Scientist: The target is a putative enoyl-[acyl-carrier-protein] reductase II from Moraxella equi.

Target sequence: MLDNGADMVAVGTAFLTTYESPINPLWKKRLLSATGNDTRLTRLYSGKWARGVVTGYMQDFAQLDNDDLPNYPTLNAMTKSLRAHGATTQNSELMSLWSGVGVADCRDESMSELVARLAGMP

Starting minibinder: QEEEEEEEEDDAFEELRREIELEFFRLFVRERSRPRRNHSKRLKRFFRFFLRLMRFVDRESFRAILRRQQ

Here is the predicted structure of the unmutated complex.
Amino acid sequence: MLDNGADMVAVGTAFLTTYESPINPLWKKRLLSATGNDTRLTRLYSGKWARGVVTGYMQDFAQLDNDDLPNYPTLNAMTKSLRAHGATTQNSELMSLWSGVGVADCRDESMSELVARLAGMP
Amino acid sequence: QEEEEEEEEDDAFEELRREIELEFFRLFVRERSRPRRNHSKRLKRFFRFFLRLMRFVDRESFRAILRRQQ
């Protein structure tokens, strides 16, 4: 049963941009405009490895040595306010925008349209 | 006038700064009290990341000011 953003990414990136997906609209918008080259593996939000659309936060911290990064769960706690501020102020550069490598396949469509497309139907 | 929207945005960045500072203080006290090896290295790592995060927030606040001026 899918009950948060991480579980949605595990099911498949294409489902995240369907009309039925419960994720933040800014996250959907960034997924819809992204290509495969726009995602990167990072520990910068929680301290655990995850892949997401590259943000200003990730770019600013790109050169930070892994040894200087606090471990999970400490890092997750430290970045919670930043991520929440981004969502509240409509600034996706501060948010964690989780995405698989297949982000280029994301379309603004219904779940039914996506299932049909995956089954090879027009 | 747009002065109220600018003040609200500046207030939001100040609240973010305050929230990060409060969380840092709580986590710092917790880290100090844990019976772990490498306390100095862990506290240094924690403090360096906090300073870097505050710099990032400052840059985002400055970018917001620049956007308002164009």
């Amino acid at each position: 049963m899918l009950d948060n953003g991480a579980d949605m990414v595990a099911v498949g990136t294409a489902f995240l941009t369907t009309y039925e997906s419960p994720i933040n609209p800014l996250w959907k918008k960034r997924l819809l405009s992204a290509t495969g080259n726009d995602t990167r593996l990072t520990r910068l939000y929680s301290g655990k490895w995850a892949r997401g659309v590259v943000t200003g936060y990730m770019q600013d911290f790109a050169q930070l040595d892994n040894d200087d990064l606090p471990n999970y769960p400490t890092l997750n706690a430290m970045t919670k306010s930043l991520r929440a501020h981004g969502a509240t102020t409509q600034n996706s550069e501060l948010m964690s925008l989780w995405s698989g490598v297949g982000v280029a396949d994301c379309r603004d469509e219904s779940m039914s349209e996506l299932v049909a497309r995956l089954a090879g139907m027009p | 006038q747009e002065e109220e929207e600018e003040e609200e945005e500046d207030d939001a960045f100040e609240e973010l700064r305050r929230e990060i500072e409060l969380e840092f203080f709580r986590l710092f006290v917790r880290e100090r009290s844990r019976p772990r090896r490498n306390h100095s290295k862990r506290l240094k790592r924690f403090f360096r990341f906090f300073l870097r995060l505050m710099r990032f927030v400052d840059r985002e606040s400055f970018r917001a000011i620049l956007r308002r001026q164009q």

Colleague: All structures and outcomes here are computed rather than measured.

Scientist: In the first trial, do you estimate that the binder edits Arg45Phe/Arg48Phe/Phe49Leu strengthen, weaken or preserve binding?

Colleague: They greatly weaken it, by this estimate, leaving no reliable placement on the target. On the binder's second helix, Arg45 hydrogen-bonds to the backbone of target Asp67, Arg48 forms a salt bridge with target Asp68, and Phe49 fills a hydrophobic patch. All three change together, so no single edit can be blamed.

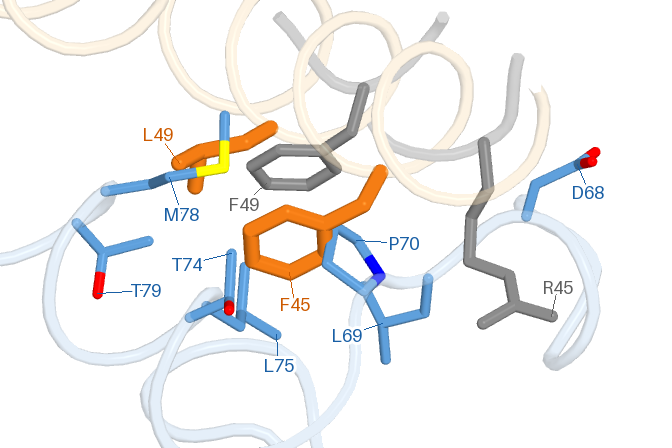
Phe49Leu and Arg45Phe laid onto the earlier pose near target Asp68, Leu69 and Met78, with old side chains gray, new ones orange and target residues blue. Each close-up shows one of several predicted models, with close polar atoms joined by dashes; the description keeps to bonds found in a majority of the models.

Scientist: Does Leu53Lys/Val57Leu/Glu60Val give better predicted affinity than the running best?

Colleague: No, far poorer predicted affinity, with no dependable pose. Binder Leu53 and Val57 graze target Leu82, and binder Glu60 rests against target Leu94. Lysine may bring charge into nonpolar surroundings, but this trial cannot isolate that.

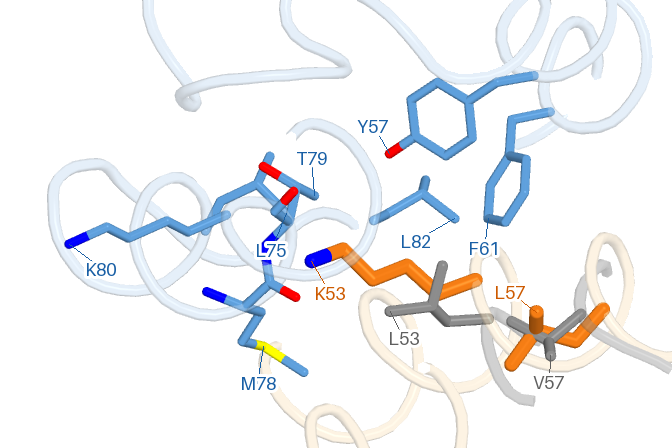
Leu53Lys and Val57Leu laid onto the earlier pose near target Phe61, Met78 and Leu82.

Scientist: How does Phe56Tyr affect recognition of the target?

Colleague: Predicted recognition improves, and this becomes the running best. The binder's ring stays against target Tyr57, Asp60, Phe61, Leu82 and Leu94, and gains a hydrogen bond to the Tyr57 backbone. The hydroxyl probably adds a polar anchor while preserving the aromatic fit.

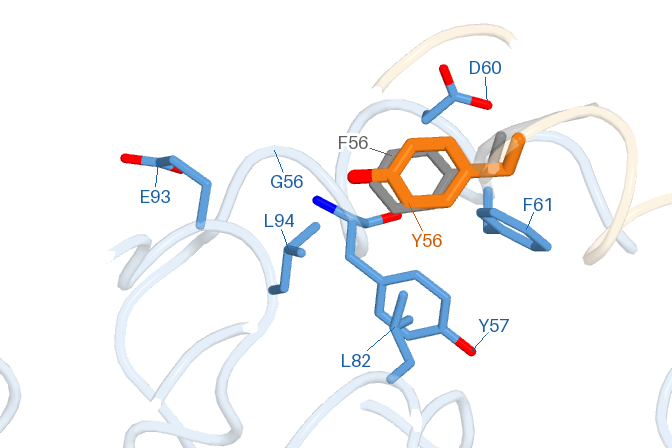
Phe56Tyr beside target Tyr57, Phe61 and Leu94.

Scientist: Following Glu19Ser/Ile20Val/Arg52Tyr, how does the binder compare with the running best?

Colleague: It is predicted to bind far worse, and its placement becomes uncertain. Binder Glu19 and Ile20, on the first helix, only brush target Ser81. Binder Arg52 engages target Asp60 through a backbone hydrogen bond and a salt bridge. Tyrosine cannot supply that charge, though any of the edits could be responsible.

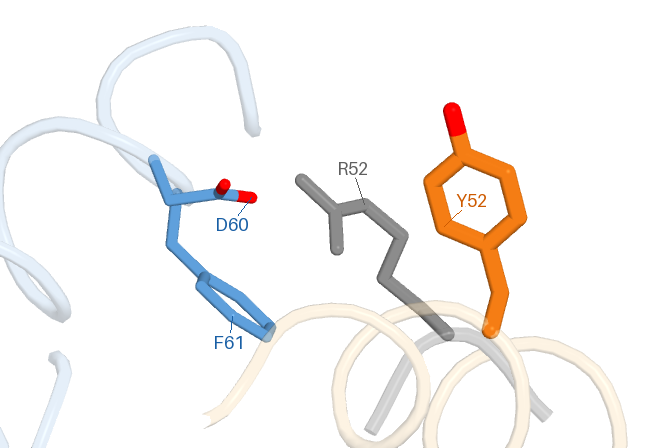
Arg52Tyr laid onto the earlier pose beside target Asp60 and Phe61.

Scientist: What is your estimate for Leu16Arg: stronger, weaker or unchanged binding?

Colleague: Much weaker, by this estimate, with no trustworthy pose. Leu16, on the binder's first helix, nestles against target Ser81, Leu82 and His85. A long, charged side chain probably fits poorly where a compact hydrophobic one sits.

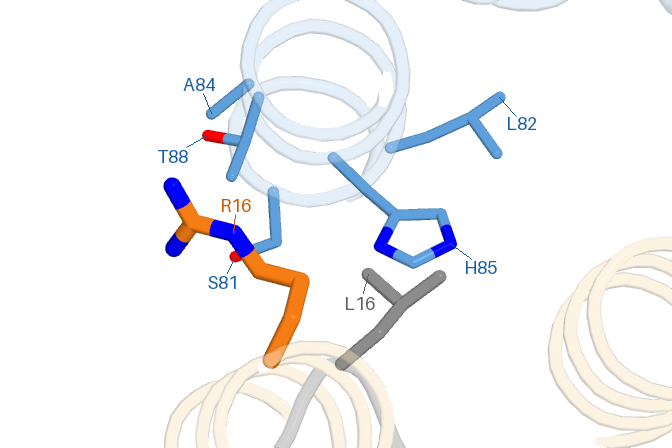
Leu16Arg near target Ser81, Leu82 and His85.

Scientist: Would Glu60Arg be expected to raise affinity over the running best?

Colleague: No, much poorer affinity is expected. Either binder side chain only skims target Asn91 and Leu94. Elsewhere, binder Glu23 loses contact with target Ala77, and binder Arg52 loses its salt bridge to target Asp60. The charge reversal may unsettle the wider interface, since local contacts don't explain the drop.

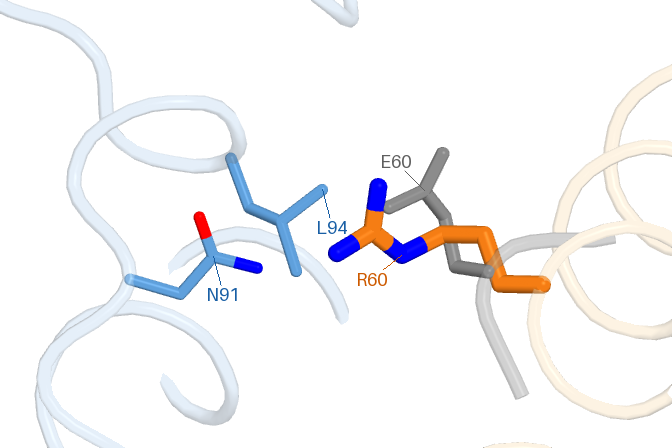
Glu60Arg near target Asn91 and Leu94.

Scientist: Could you help me understand what Phe13Gln/Arg45Lys/Arg48Lys does to recognition?

Colleague: Predicted recognition suffers badly. At binder position 13, aromatic packing against target His85 gives way to a hydrogen bond. Binder Lys45 bonds to the backbone of target Asp67 but loses contact with Leu69, while binder Lys48 keeps the salt bridge to target Asp68. Losing the ring may matter, but that edit isn't isolated.

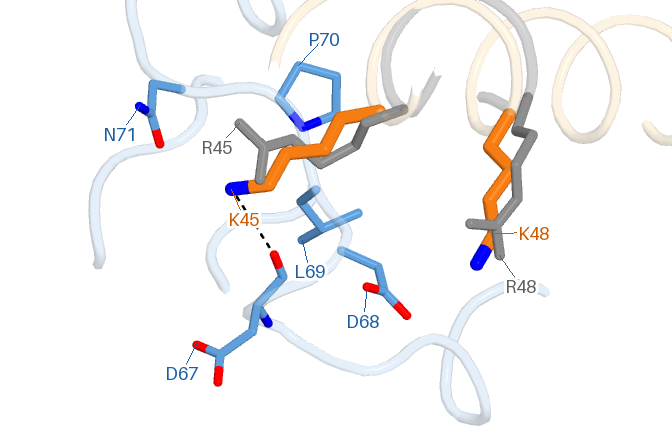
Arg45Lys and Arg48Lys beside target Asp67, Asp68 and Leu69.

Scientist: After Ile20Thr, how does binding compare with the running best?

Colleague: It is predicted to be worse. Binder Ile20 lightly touches target Ser81, and threonine lightly touches both Ser81 and Met78. Those faint contacts don't account for the decline.

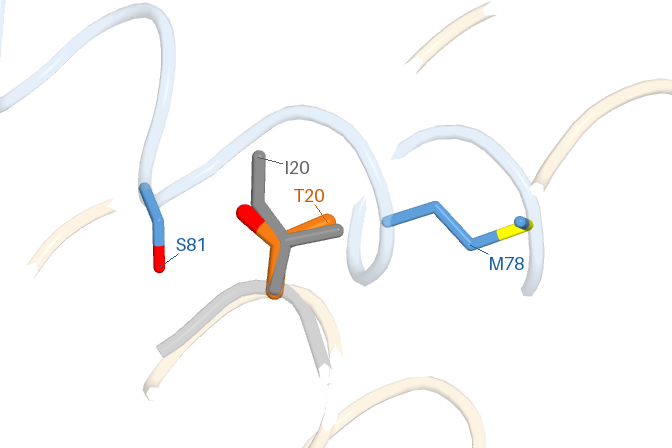
Ile20Thr near target Met78 and Ser81.

Scientist: Do you estimate that Phe49Leu alone strengthens, weakens or preserves binding?

Colleague: It sharply weakens it, by this estimate, and no convincing pose remains. Binder Phe49 lies among target Phe61, Leu64, Leu69, Pro70, Leu75, Met78 and Thr79. Leucine is hydrophobic too, but presumably lacks the reach and flat face to fill that space. This edit could be enough to explain the first trial.

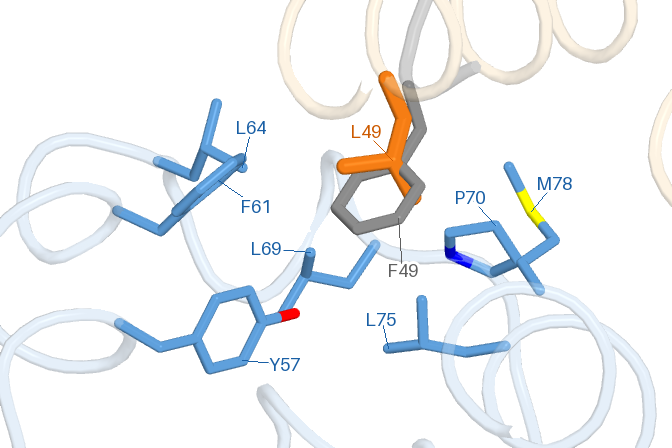
Phe49Leu among target Phe61, Leu69, Leu75 and Met78.

Scientist: Does Arg45Gln give better predicted affinity than the running best?

Colleague: No, about equal predicted affinity, so it isn't kept. Binder Arg45 lies along target Asp67, Asp68 and Leu69, whereas glutamine makes a hydrogen bond to the Asp67 backbone. Positive charge seems dispensable here, despite the acidic neighbours.

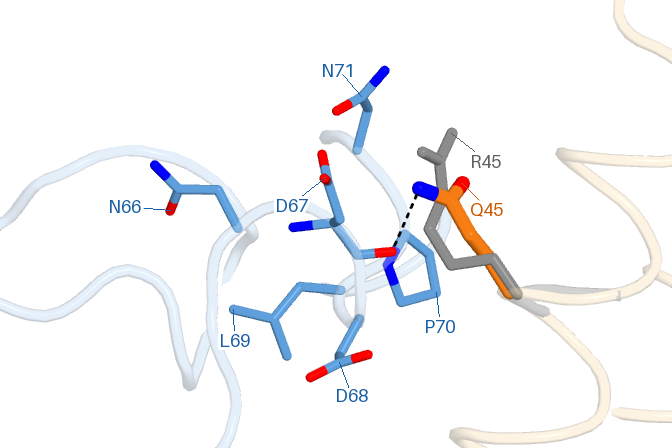
Arg45Gln beside target Asp67, Asp68 and Leu69.

Scientist: What effect does Phe46Ile have on recognition?

Colleague: Recognition improves in the prediction, making this the running best. Binder Phe46 rests against target Thr74 and Met78, and isoleucine keeps those contacts while also reaching Pro70. A smaller, branched side chain may fit this edge of the hydrophobic patch more comfortably.

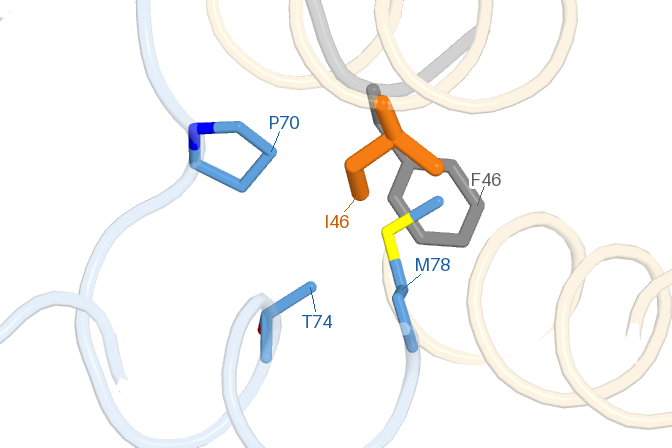
Phe46Ile beside target Pro70, Thr74 and Met78.

Scientist: Following Arg45Lys/Glu60Leu/Ser61Ile, how does the binder compare with the running best?

Colleague: It is predicted to bind better, and all three edits carry forward. Binder Lys45 matches arginine's contacts with target Asp67 and Asp68. Binder Leu60 settles against target Leu94, which glutamate only grazes, while binder position 61 makes no consistent contact before or after. The leucine pairing is a plausible source of the gain, but credit belongs to the set.

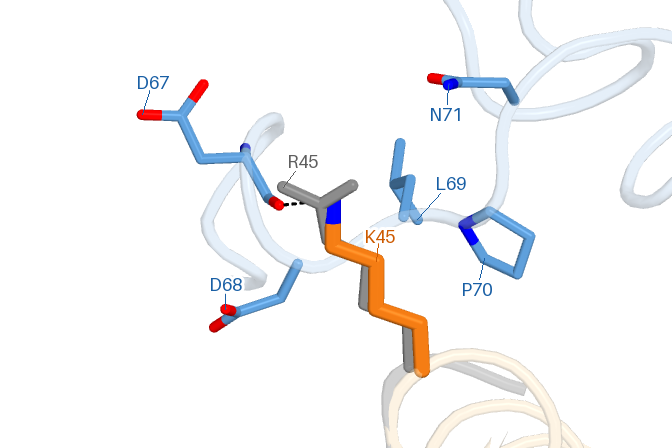
Arg45Lys beside target Asp67 and Asp68.

Scientist: By your estimate, does Glu8Arg/Glu23Thr/Arg52Ala strengthen, weaken or preserve binding?

Colleague: It roughly preserves it, by this estimate, and the running best stands. Binder position 8 has no lasting target contact either way, and shortening binder Glu23 loosens its hold on target Ala77. Binder Ala52 gives up both polar links to target Asp60 but still touches Phe61. Meanwhile, binder Leu53 gains packing against target Phe61 and Met78, which may compensate. So the Arg52 salt bridge appears replaceable in this combination.

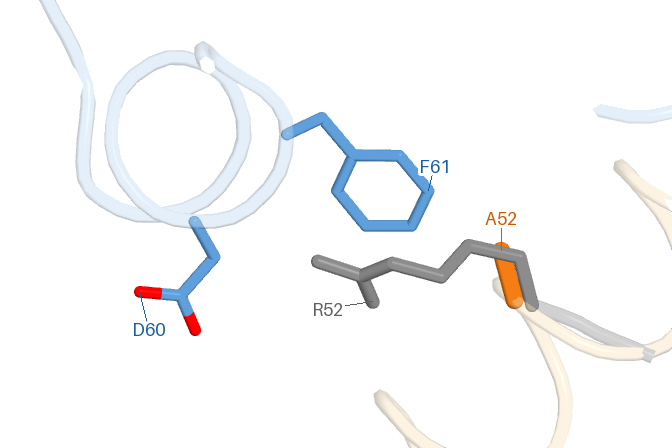
Arg52Ala beside target Asp60 and Phe61.

Scientist: On the current design, does Leu16Arg give better predicted affinity than the running best?

Colleague: No, far poorer predicted affinity, again without a credible pose. The edits adopted since the earlier attempt don't make up for replacing the binder leucine that meets target Ser81, Leu82 and His85.

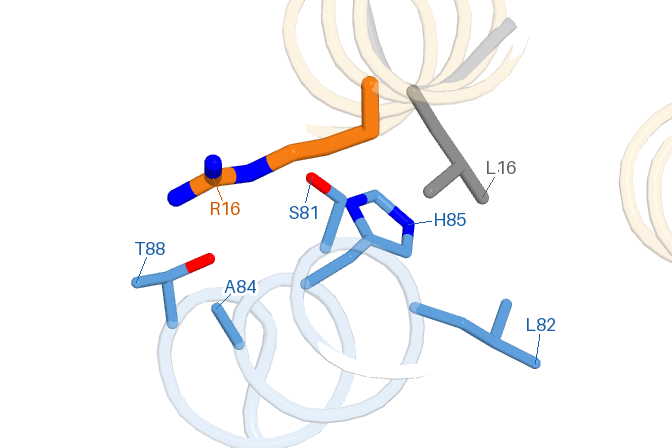
Leu16Arg near target Leu82, Ala84 and His85.

Scientist: And how does Leu16His affect recognition?

Colleague: Predicted recognition suffers severely, and the binder has no well-defined placement. Histidine is shorter than arginine and usually neutral, so length and charge are probably not the whole story. Both results suggest that the spot beside target Leu82 and His85 favors leucine's nonpolar surface and shape.

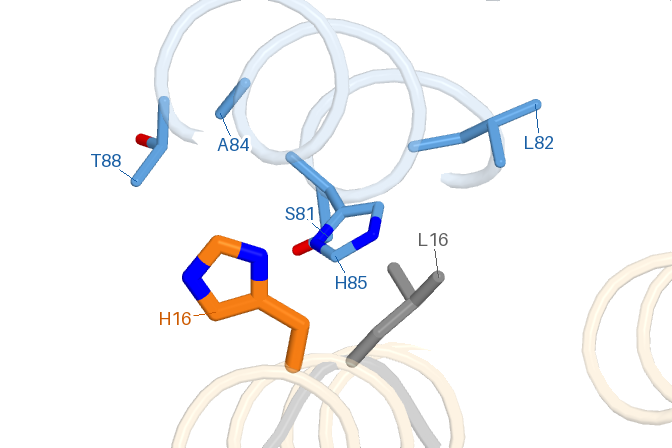
Leu16His near target Ser81, Leu82 and His85.

Scientist: With Tyr56Val, how does binding compare with the running best?

Colleague: It is predicted to be far worse. The binder's valine still reaches target Phe61 and Leu82, but loses Tyr57, Asp60, Leu94 and the backbone hydrogen bond. Binder Arg52 also loses its salt bridge to target Asp60. Valine is apparently too small to span this surface.

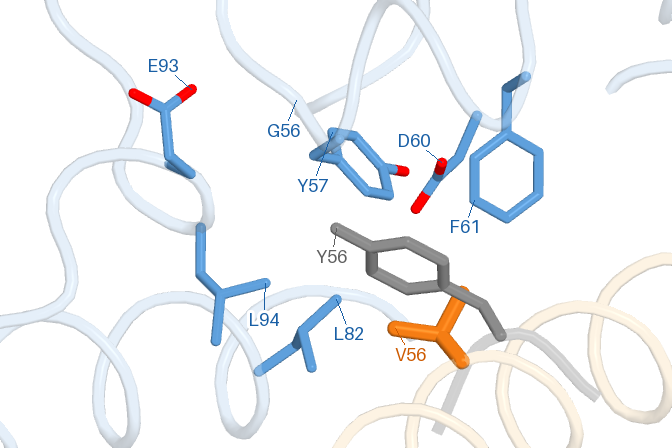
Tyr56Val near target Tyr57, Phe61, Leu82 and Leu94.

Scientist: What is your estimate for Ala12Arg: stronger, weaker or preserved binding?

Colleague: Preserved, by this estimate, and the edit isn't adopted. Binder Ala12 brushes target His85 and Thr89, and arginine adds only a glancing contact with Thr88. The position seems peripheral enough to accommodate a long side chain.

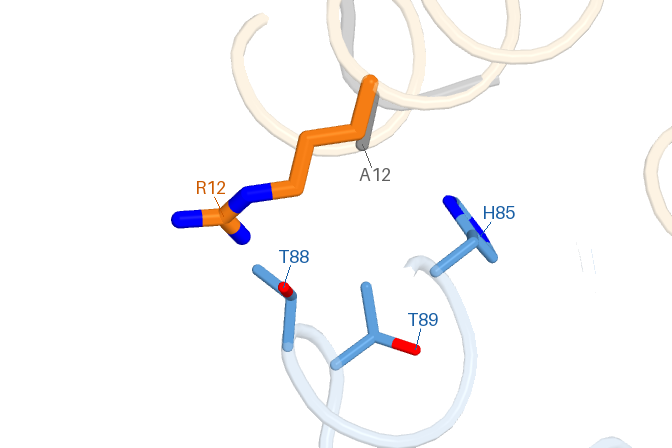
Ala12Arg near target His85, Thr88 and Thr89.

Scientist: Which design is best overall?

Colleague: The one carrying Arg45Lys/Phe46Ile/Phe56Tyr/Glu60Leu/Ser61Ile. It is predicted to bind far better than the start, with a confidently modelled interface.

Final sequence: QEEEEEEEEDDAFEELRREIELEFFRLFVRERSRPRRNHSKRLKKIFRFFLRLMRYVDRLIFRAILRRQQ

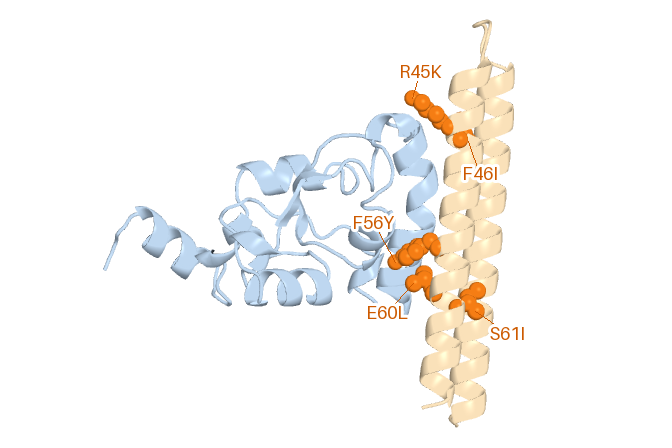
The final complex, with the target pale blue, the binder pale orange and side chains that differ from the start as orange spheres.

Scientist: What does this target want from a binder?

Colleague: The predictions favor a hydrophobic core carried by three binder positions. These are leucine at 16 against target Leu82 and His85, phenylalanine at 49 in the patch around target Phe61, Leu69 and Met78, and tyrosine at 56, whose ring covers target Phe61 and Leu94 while its hydroxyl can bond to the Tyr57 backbone.

Around that core, they favor isoleucine at binder position 46 and, as part of a combined edit, leucine at 60. Polar binder residues meet the target's acidic rim, with Lys45 near Asp67 and Asp68, and Arg52 and Arg59 at Asp60, though the charges at 45 and 52 appear negotiable. The predictions argue against shrinking the aromatic residues at binder positions 49 and 56, and against arginine or histidine at 16, threonine at 20 and arginine at 60.